# Fitting a nanobody to a Selenomonas DUF1266 protein

The starting design is a 126-residue nanobody that sets all three of its binding loops, CDR1, CDR2 and CDR3, against a largely helical surface of a DUF1266 domain-containing protein from Selenomonas. All structures and outcomes here are computed predictions about the interface, not measurements.

Target sequence: MEVQIQQEICPPPDSLTFADVDSKLLRWIEAEQAIVKVVNGWDCHKDDVQKQRKGRCYLLEKHEAGSRPQLIDQIMSLGSLSPNSVWDMSKAIELATIGYLAGYLTLREALNVSVTAGQRIQKCTSSWENMGMAYLRYLKTFEGNFERLRASEAAFEQLRNSSDSPYKAVPFEMELKKTW

Starting nanobody: EVQLVESGGGLVQPGGSLRLSCAASGRIVSSSPMAWYRQAPGKGRELVAGIRIRGKTKYADSVKGRFTISRDNAKNTLYLQMNSLRPEDTAVYYCVAAPPGLGSSVDFRERGFHYWGQGTLVTVSS

Computed backbone of the complex, before any changes:
């Protein structure tokens, strides 16, 4: 089932809570976003009392998305561009997860995008390591700041090797499905 | 896939005007940075004008005051109004777009624009 996100100024009502969602799915999404977070310096916790303001600032500064309709436009464009792109699908998950924290998306909307994008990533690549390398390879095609590229590569190496790495919390190839 | 189709090129005398249009597929005009690049015979490609997602523009020094980039998000179309044309403006003009989600990472450098139209020829001569 394809995800449809309504273009209203405000998100619709939603009764879904984190308690309704398989924790393994949430850990998979966290693992997929681990490289994205270290590359972009995003570390806002879902329990942060400032999460909505921090998320809105991040989306405006990094993505020039200053509203729910603008954010949805970007997510929908990513979904139609290249279903086999690790970068595009990782960006869709980034926008969806931060969009939830920012109050632009409901949890249901963010998870629908994330499951769909995650399933596409699983068709493109075969492991956390390969996914992270594909992400960095694409970053290199447009990032001109050599120090930032080196820092990103080093952060990925630490992510791969850490004993508490999110890559070790769930297998890359686990089944991703909607249960809500 | 993103598709970009330019139109409006042609032959024009010095001092004349042309308006280029770029019809884009999808929601790319409202969701990505876009630009016009040009390539004169025997030369490399160069930025002419760019527009960011929220509307901020940038122009090459050689075209400031003469060219205006604009867009219509409802029609998913990018424009370049070219006034006071000179022989050195003769080139193939390309509509280009960054992938969605690159956001502020795009500084209008050529390598940030992954989608390119086929180009439209503008000839400025007597």
């Amino acid at each position: 089932m394809e995800v449809q996100i309504q273009q209203e100024i405000c998100p619709p009502p939603d009764s879904l809570t984190f308690a309704d969602v398989d924790s393994k799915l949430l850990r998979w999404i966290e693992a997929e976003q681990a490289i994205v977070k270290v590359v972009n310096g995003w570390d806002c916790h879902k329990d942060d009392v400032q999460k909505q303001r921090k998320g809105r600032c991040y989306l405006l500064e990094k993505h020039e998305a200053g509203s729910r309709p603008q954010l949805i436009d970007q997510i929908m464009s990513l979904g139609s561009l290249s279903p086999n792109s690790v970068w595009d699908m990782s960006k869709a998950i980034e926008l969806a997860t931060i969009g939830y924290l920012a109050g632009y998306l409901t949890l249901r909307e963010a998870l629908n995008v994330s499951v769909t994008a995650g399933q596409r990533i699983q068709k493109c690549t075969s492991s956390w390591e390969n996914m992270g390398m594909a992400y960095l390879r694409y970053l290199k095609t447009f990032e001109g700041n050599f120090e930032r590229l080196r820092a990103s590569e080093a952060a990925f190496e630490q992510l791969r090797n850490s004993s508490d790495s999110p890559y070790k919390a769930v297998p890359f190839e686990m089944e991703l499905k909607k249960t809500w | 896939e993103v598709q970009l189709v330019e139109s409006g090129g042609g032959l024009v005398q010095p001092g004349g005007s042309l308006r280029l249009s770029c019809a884009a597929s999808g929601r790319i005009v409202s969701s990505s940075p876009m630009a016009w690049y040009r390539q004169a015979p025997g030369k490399g490609r160069e930025l002419v004008a760019g527009i960011r997602i929220r509307g901020k523009t940038k122009y090459a020094d050689s075209v400031k005051g003469r060219f205006t980039i604009s867009r219509d998000n409802a029609k998913n179309t990018l424009y370049l109004q070219m006034n006071s044309l000179r022989p050195e403006d003769t080139a193939v003009y390309y509509c280009v777009a960054a992938p969605p989600g690159l956001g502020s990472s795009v500084d209008f450098r050529e390598r940030g624009f992954h989608y390119w139209g086929q180009g439209t020829l503008v000839t400025v001569s007597s």

Residues are numbered sequentially along each chain, not by an antibody scheme. In CDR1, R27, S30 and S31 gather around target D73, while in CDR2, R52, I53 and R54 converge on target E64. CDR3 lays P100 against target L78 and L81, places L102 against target W87 and F142, and hydrogen-bonds to the target's backbone through S104. Each step makes substitutions in the best design so far, called the parent, and is compared with it.

## The polar surface around target E64 and D73

Where does the S31T, R54A variant land relative to the starting design? Above it in predicted binding, so it becomes the parent. In CDR1, T31 keeps serine's hydrogen bond to target S77 and its contacts with D73 and Q74, and with an extra methyl group it also rests against S77. In CDR2, A54 gives up arginine's contact with target L60 and hydrogen bond to Q70 but keeps the backbone bond to E64. The long arginine seems dispensable, though neither substitution can take the credit alone.

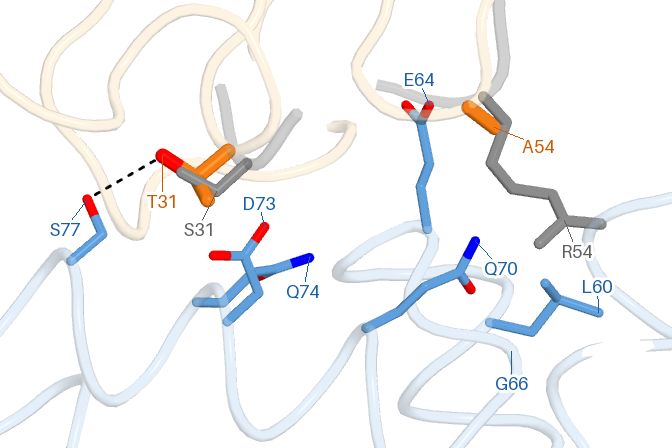
S31T and R54A near target L60, E64, Q70, D73, Q74 and S77, with old side chains gray, new ones orange and target residues blue. The close-ups each come from a single predicted structure, whose polar contacts are dashed; the text follows the consensus of the predictions, so the two can differ.

Is binding up, down or flat after I53L? Down, the prediction says, and the parent stays. Leucine retains both the backbone hydrogen bond and the close contact with target E64, but the binder's neighboring A54 stops resting against that glutamate. Since leucine and isoleucine differ only in where they branch, shape probably matters here.

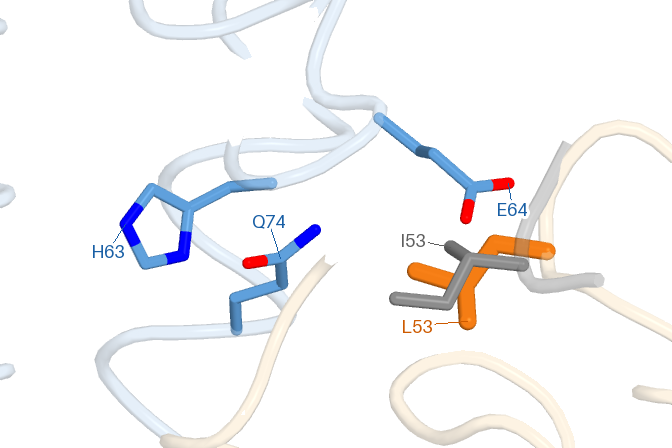
I53L beside target H63, E64 and Q74.

Should you prioritize I53A with R111K when choosing binders to make? No, predicted binding falls sharply. A53 still meets target E64 as isoleucine does, with a much smaller side chain. In CDR3, K111 lies against target T141 and F142 but lacks arginine's hydrogen bonds to the backbone of K140 and E143. Binder T31 gains a backbone bond to target Q74. Lost bulk at 53, lost bonds at 111, or both could account for the fall.

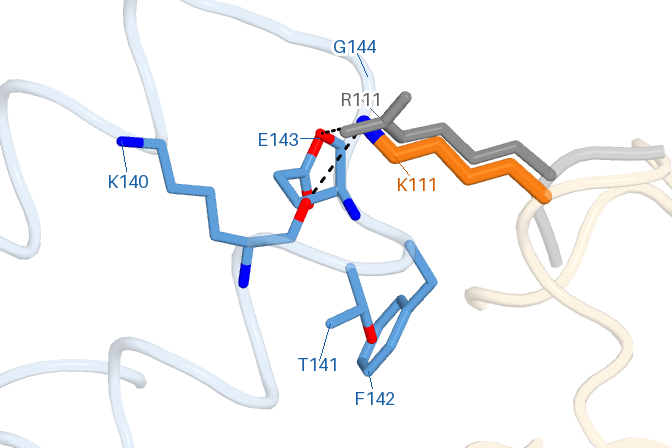
R111K beside the target stretch from K140 to G144.

## CDR3 against the target's helices

Would P99H be expected to raise or lower binding? Raise it, most likely, and H99 joins T31 and A54 in the parent. Proline at this CDR3 position only grazes target Y138. Histidine settles against Y138 and D88 and hydrogen-bonds to D88. Its ring can donate a hydrogen bond to a carboxylate, which proline cannot, and that plausibly explains the gain.

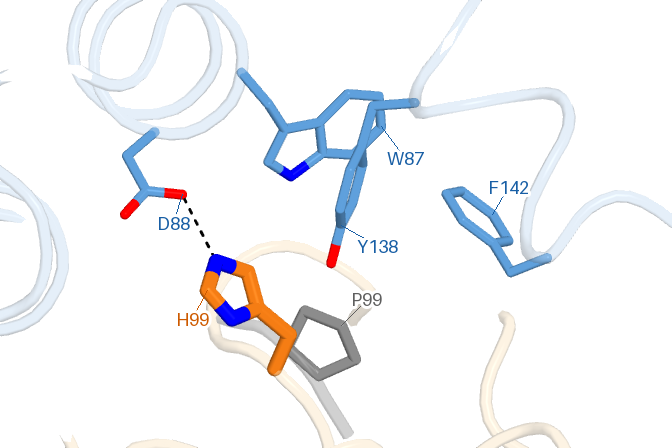
P99H among target W87, D88, Y138 and F142.

What do S104M and R111N do to the strength of the complex? They weaken it in the model and are dropped. M104 keeps the backbone-to-backbone bond with target K62 and reaches E64, but it has no hydroxyl to bond with the backbone of E61 and K62. The shorter N111 loses arginine's bond to the backbone of target F142 and only brushes T141 and F142. Either loss could contribute.

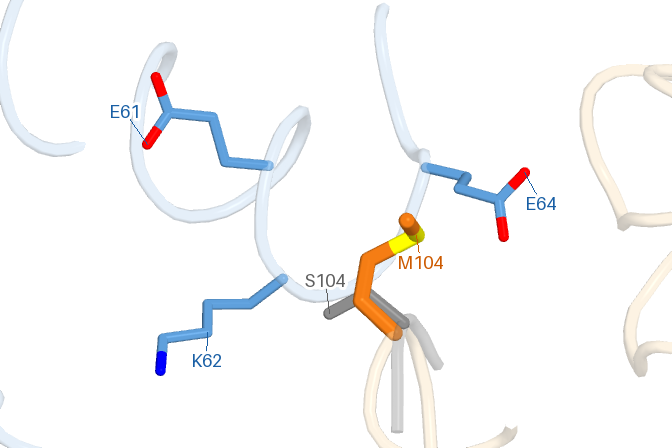
S104M next to target E61, K62 and E64.

Where does the P100G, S104D variant land relative to the parent? Far below it, by prediction. G100 makes a backbone bond to target W87 but gives up proline's nonpolar contact with L78 and L81, and glycine may also loosen the loop. D104 retains only the backbone-to-backbone bond with target K62. A charged aspartate cannot donate hydrogen bonds as serine does, and it may sit poorly near target E61 and E64.

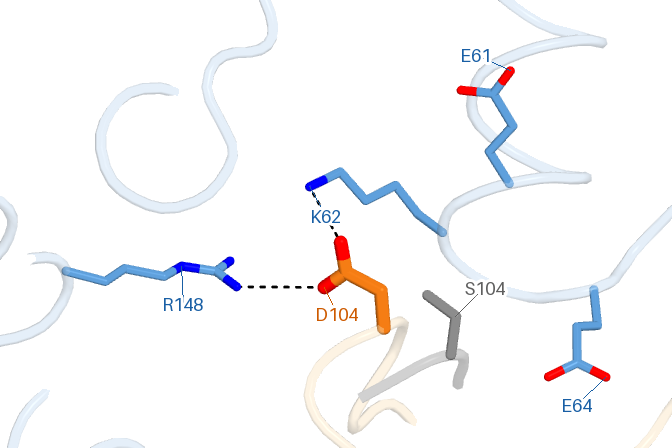
S104D with target E61, K62, E64 and R148.

Up, down or flat: where does binding go after P100G with G101D? Far down in the prediction, so the parent holds. G100 again leaves the target's leucines, this time bonding through its backbone to K91. The parent's G101 lies lightly against target H63, L78, W87 and K91, whereas D101 presses on W87. The nanobody shifts, breaking hydrogen bonds from its R27 to target S77 and from its S104 to target K62. A side chain at 101 may be crowding the loop out of place, although this pair cannot establish that.

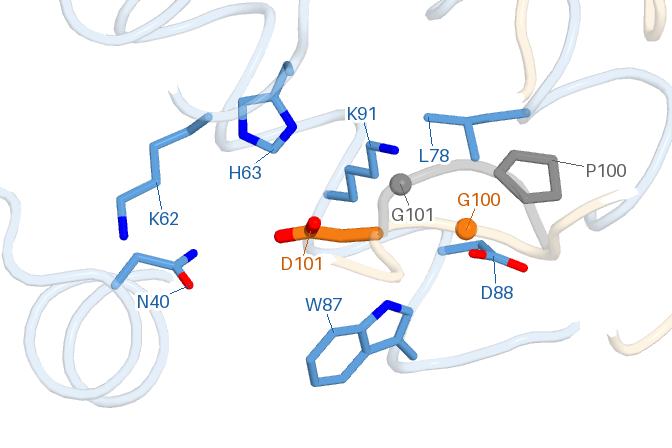
P100G and G101D among target H63, L78, W87, D88 and K91.

Does R27S with P100K deserve priority? No, its predicted binding is much weaker. In CDR1, S27 loses arginine's salt bridge to target D73 and the backbone bond to S77. K100 still reaches target L78 and L81, adding contact with S77 and a backbone bond to W87. Those additions may be poor compensation for a missing salt bridge and a flexible, charged chain beside leucines.

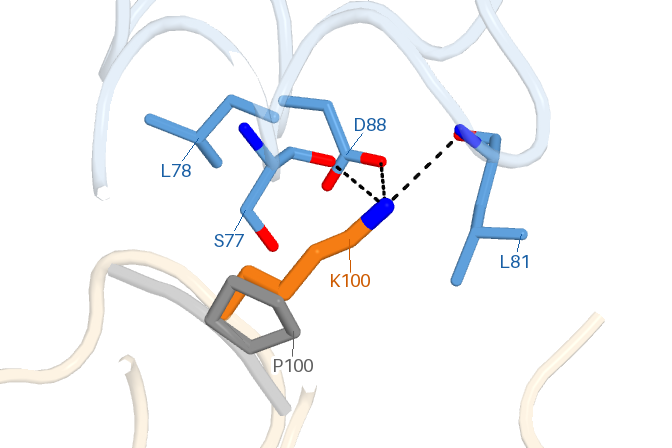
P100K against target S77, L78, L81 and D88.

Would S104F alone be expected to raise or lower binding? Lower it, most likely, so serine stays. Phenylalanine keeps the contact and backbone-to-backbone bond with target K62 but forfeits the hydroxyl's bonds to the backbone of E61 and K62. Methionine and aspartate lose the same bonds, suggesting that this site favors a small hydrogen-bond donor.

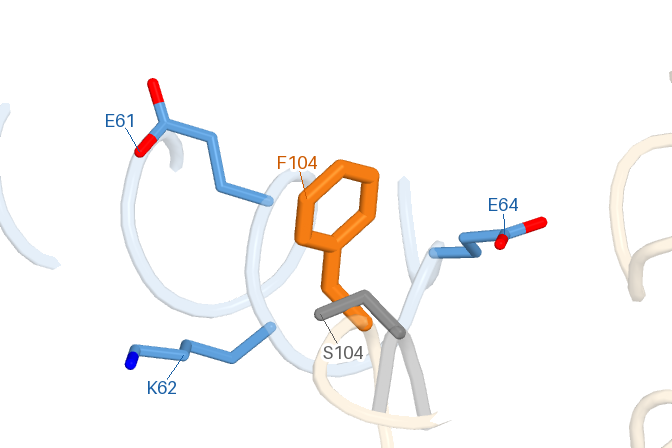
S104F next to target E61, K62 and E64.

## CDR2 at target E64

What do R52H and I53P do to the complex? They are predicted to weaken it greatly, and neither is kept. H52 still touches target E64, but an ordinary hydrogen bond replaces arginine's salt bridge. P53 also stays in contact while losing the backbone bond to E64, as fits a residue with no amide hydrogen. Both changes probably loosen the hold on this glutamate.

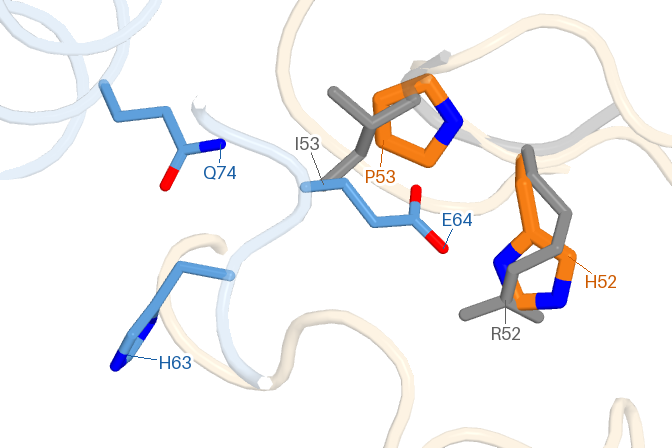
R52H and I53P beside target H63, E64 and Q74.

Where does the R27Q, I53R variant land? Far below the parent in the prediction. The model cannot place this nanobody reliably, so its contacts are unknown. Neutral glutamine cannot reproduce the salt bridge between binder R27 and target D73, and although arginine looks like a natural partner for target E64, nothing shows that R53 pairs with it.

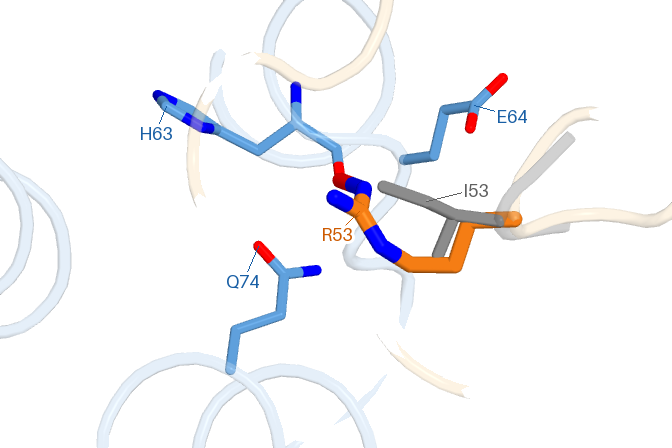
I53R with target H63, E64 and Q74.

## The aromatic patch and the surrounding loops

Is binding up, down or flat after L102W with G112S? Up, as modelled, and both substitutions pass into the parent. Leucine at 102 contacts target W87 and F142; tryptophan keeps these and extends to Y138 and L139, while binder H99 loses its contact with Y138. Position 112 has no consistent target contact as either glycine or serine. The broad indole ring on an aromatic, nonpolar patch is the likelier cause, but an effect of S112 on loop shape cannot be excluded.

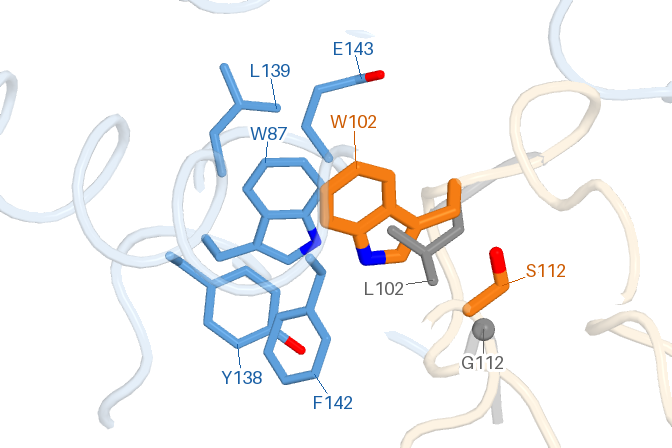
L102W and G112S with target W87, Y138, L139, F142 and E143.

Should I53Q be a priority to make? No, predicted binding falls. Glutamine stays against target E64 and finds a hydrogen bond to the backbone of H63, but binder positions 53 and 54 both lose their backbone bonds to E64. The new polar contact seems to come at the expense of the loop's fit.

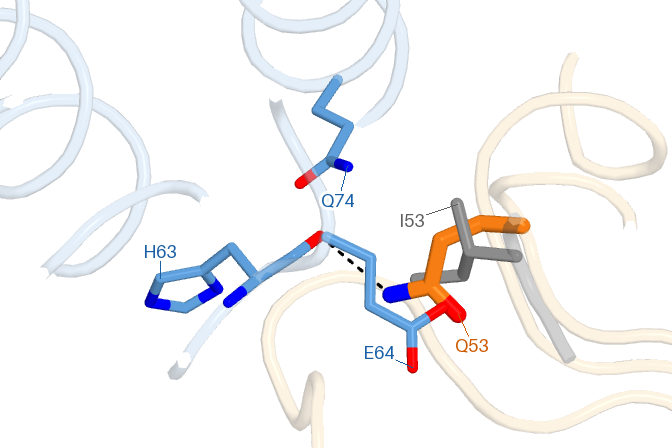
I53Q beside target H63, E64 and Q74.

Would G101D by itself be expected to raise or lower binding? Lower it, by a wide margin. Glycine lies close to target H63, L78, W87 and K91, and with aspartate there no dependable bound arrangement emerges. This substitution is therefore damaging in the model even with P100 intact, perhaps because there is little room for a side chain, especially a charged one.

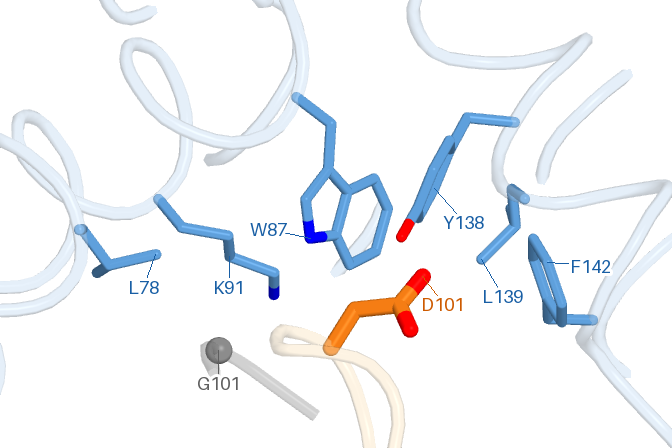
G101D laid onto the parent's pose, among target L78, W87, K91, Y138, L139 and F142.

What do G101R and R111S do to the strength of the complex? They weaken it severely in the prediction, and the placement is too uncertain to read contacts from. In the parent, R111 only skims the target from T141 to G144, so suspicion falls mainly on position 101. Poor results with either charge there would fit a lack of space, though R111S may contribute.

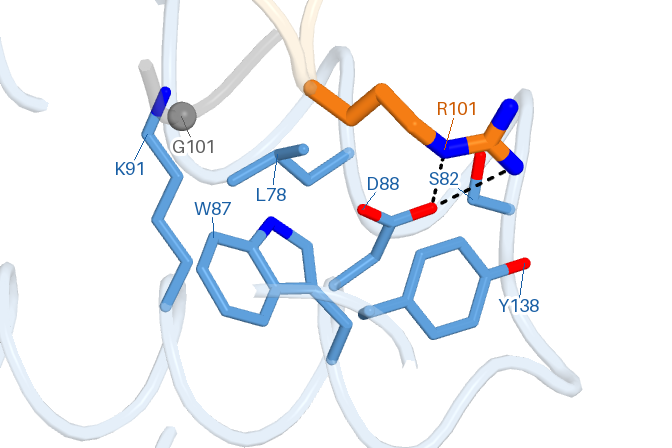
G101R with target L78, S82, W87, D88, K91 and Y138.

Where does the I53A, H114P variant land relative to the parent? Far below it in predicted binding. A53 keeps its backbone bond to target E64 but no longer nestles against it, and P114 loses histidine's contact with target F142. Changes spread through CDR3: W102 gains a hydrogen bond to target Y138 but leaves L139, S104 loses its bond to target E61, and P100 and S105 pick up target S77 and F142, respectively. Proline may be reshaping the loop, but I53A also appears in an earlier large drop, so either could be responsible.

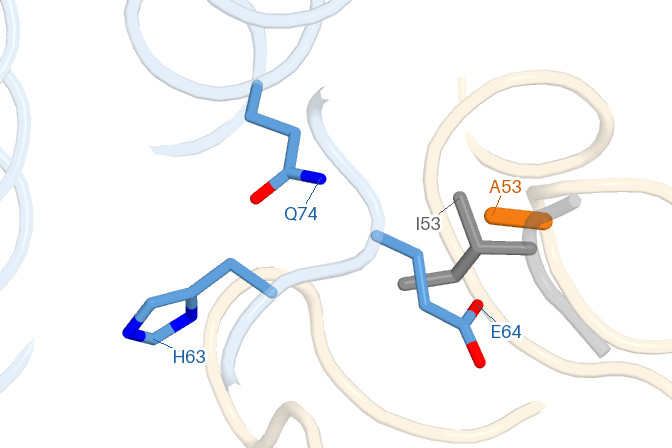
I53A beside target H63, E64 and Q74.

## The whole interface

The best design carries S31T, R54A, P99H, L102W and G112S. It is predicted to bind far better than the start, and its interface is modelled with confidence.

Final nanobody: EVQLVESGGGLVQPGGSLRLSCAASGRIVSTSPMAWYRQAPGKGRELVAGIRIAGKTKYADSVKGRFTISRDNAKNTLYLQMNSLRPEDTAVYYCVAAHPGWGSSVDFRERSFHYWGQGTLVTVSS

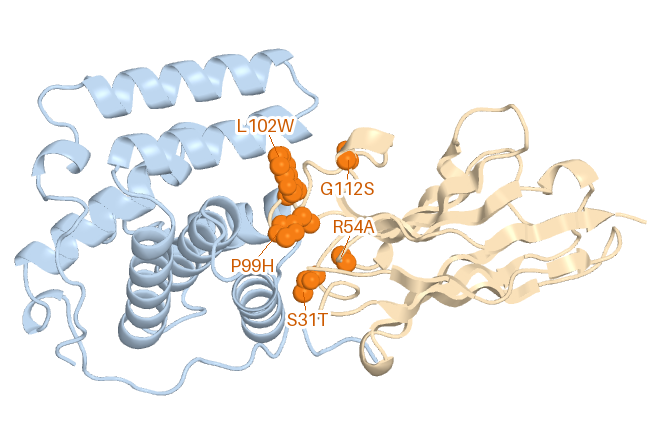
The final complex, with the target pale blue, the binder pale orange and side chains that differ from the start as orange spheres.

On the target's polar surface, the predictions favor keeping CDR2 fitted around E64, with a positive R52 for the salt bridge, a beta-branched I53, and backbone hydrogen bonds from positions 53 and 54, where a small alanine suffices. In CDR1, the favored design presents the small hydroxyl side chains of S30 and T31 to target D73 and S77.

In CDR3, they favor a hydrogen-bonding histidine at 99 for target D88, a nonpolar proline at 100 for target L78 and L81, and glycine at 101. A large aromatic at 102, tested only alongside S112, covers target W87, Y138, L139 and F142, while serine at 104 bonds to the backbone of target E61 and K62.

The predictions argue most directly against replacing the binder's I53, putting a charged side chain at 101, or trading the S104 hydroxyl for bulk. Changes at binder R27, R52, P100, R111 and H114 also warrant caution, though they fare poorly in pairs that leave their individual effects unresolved.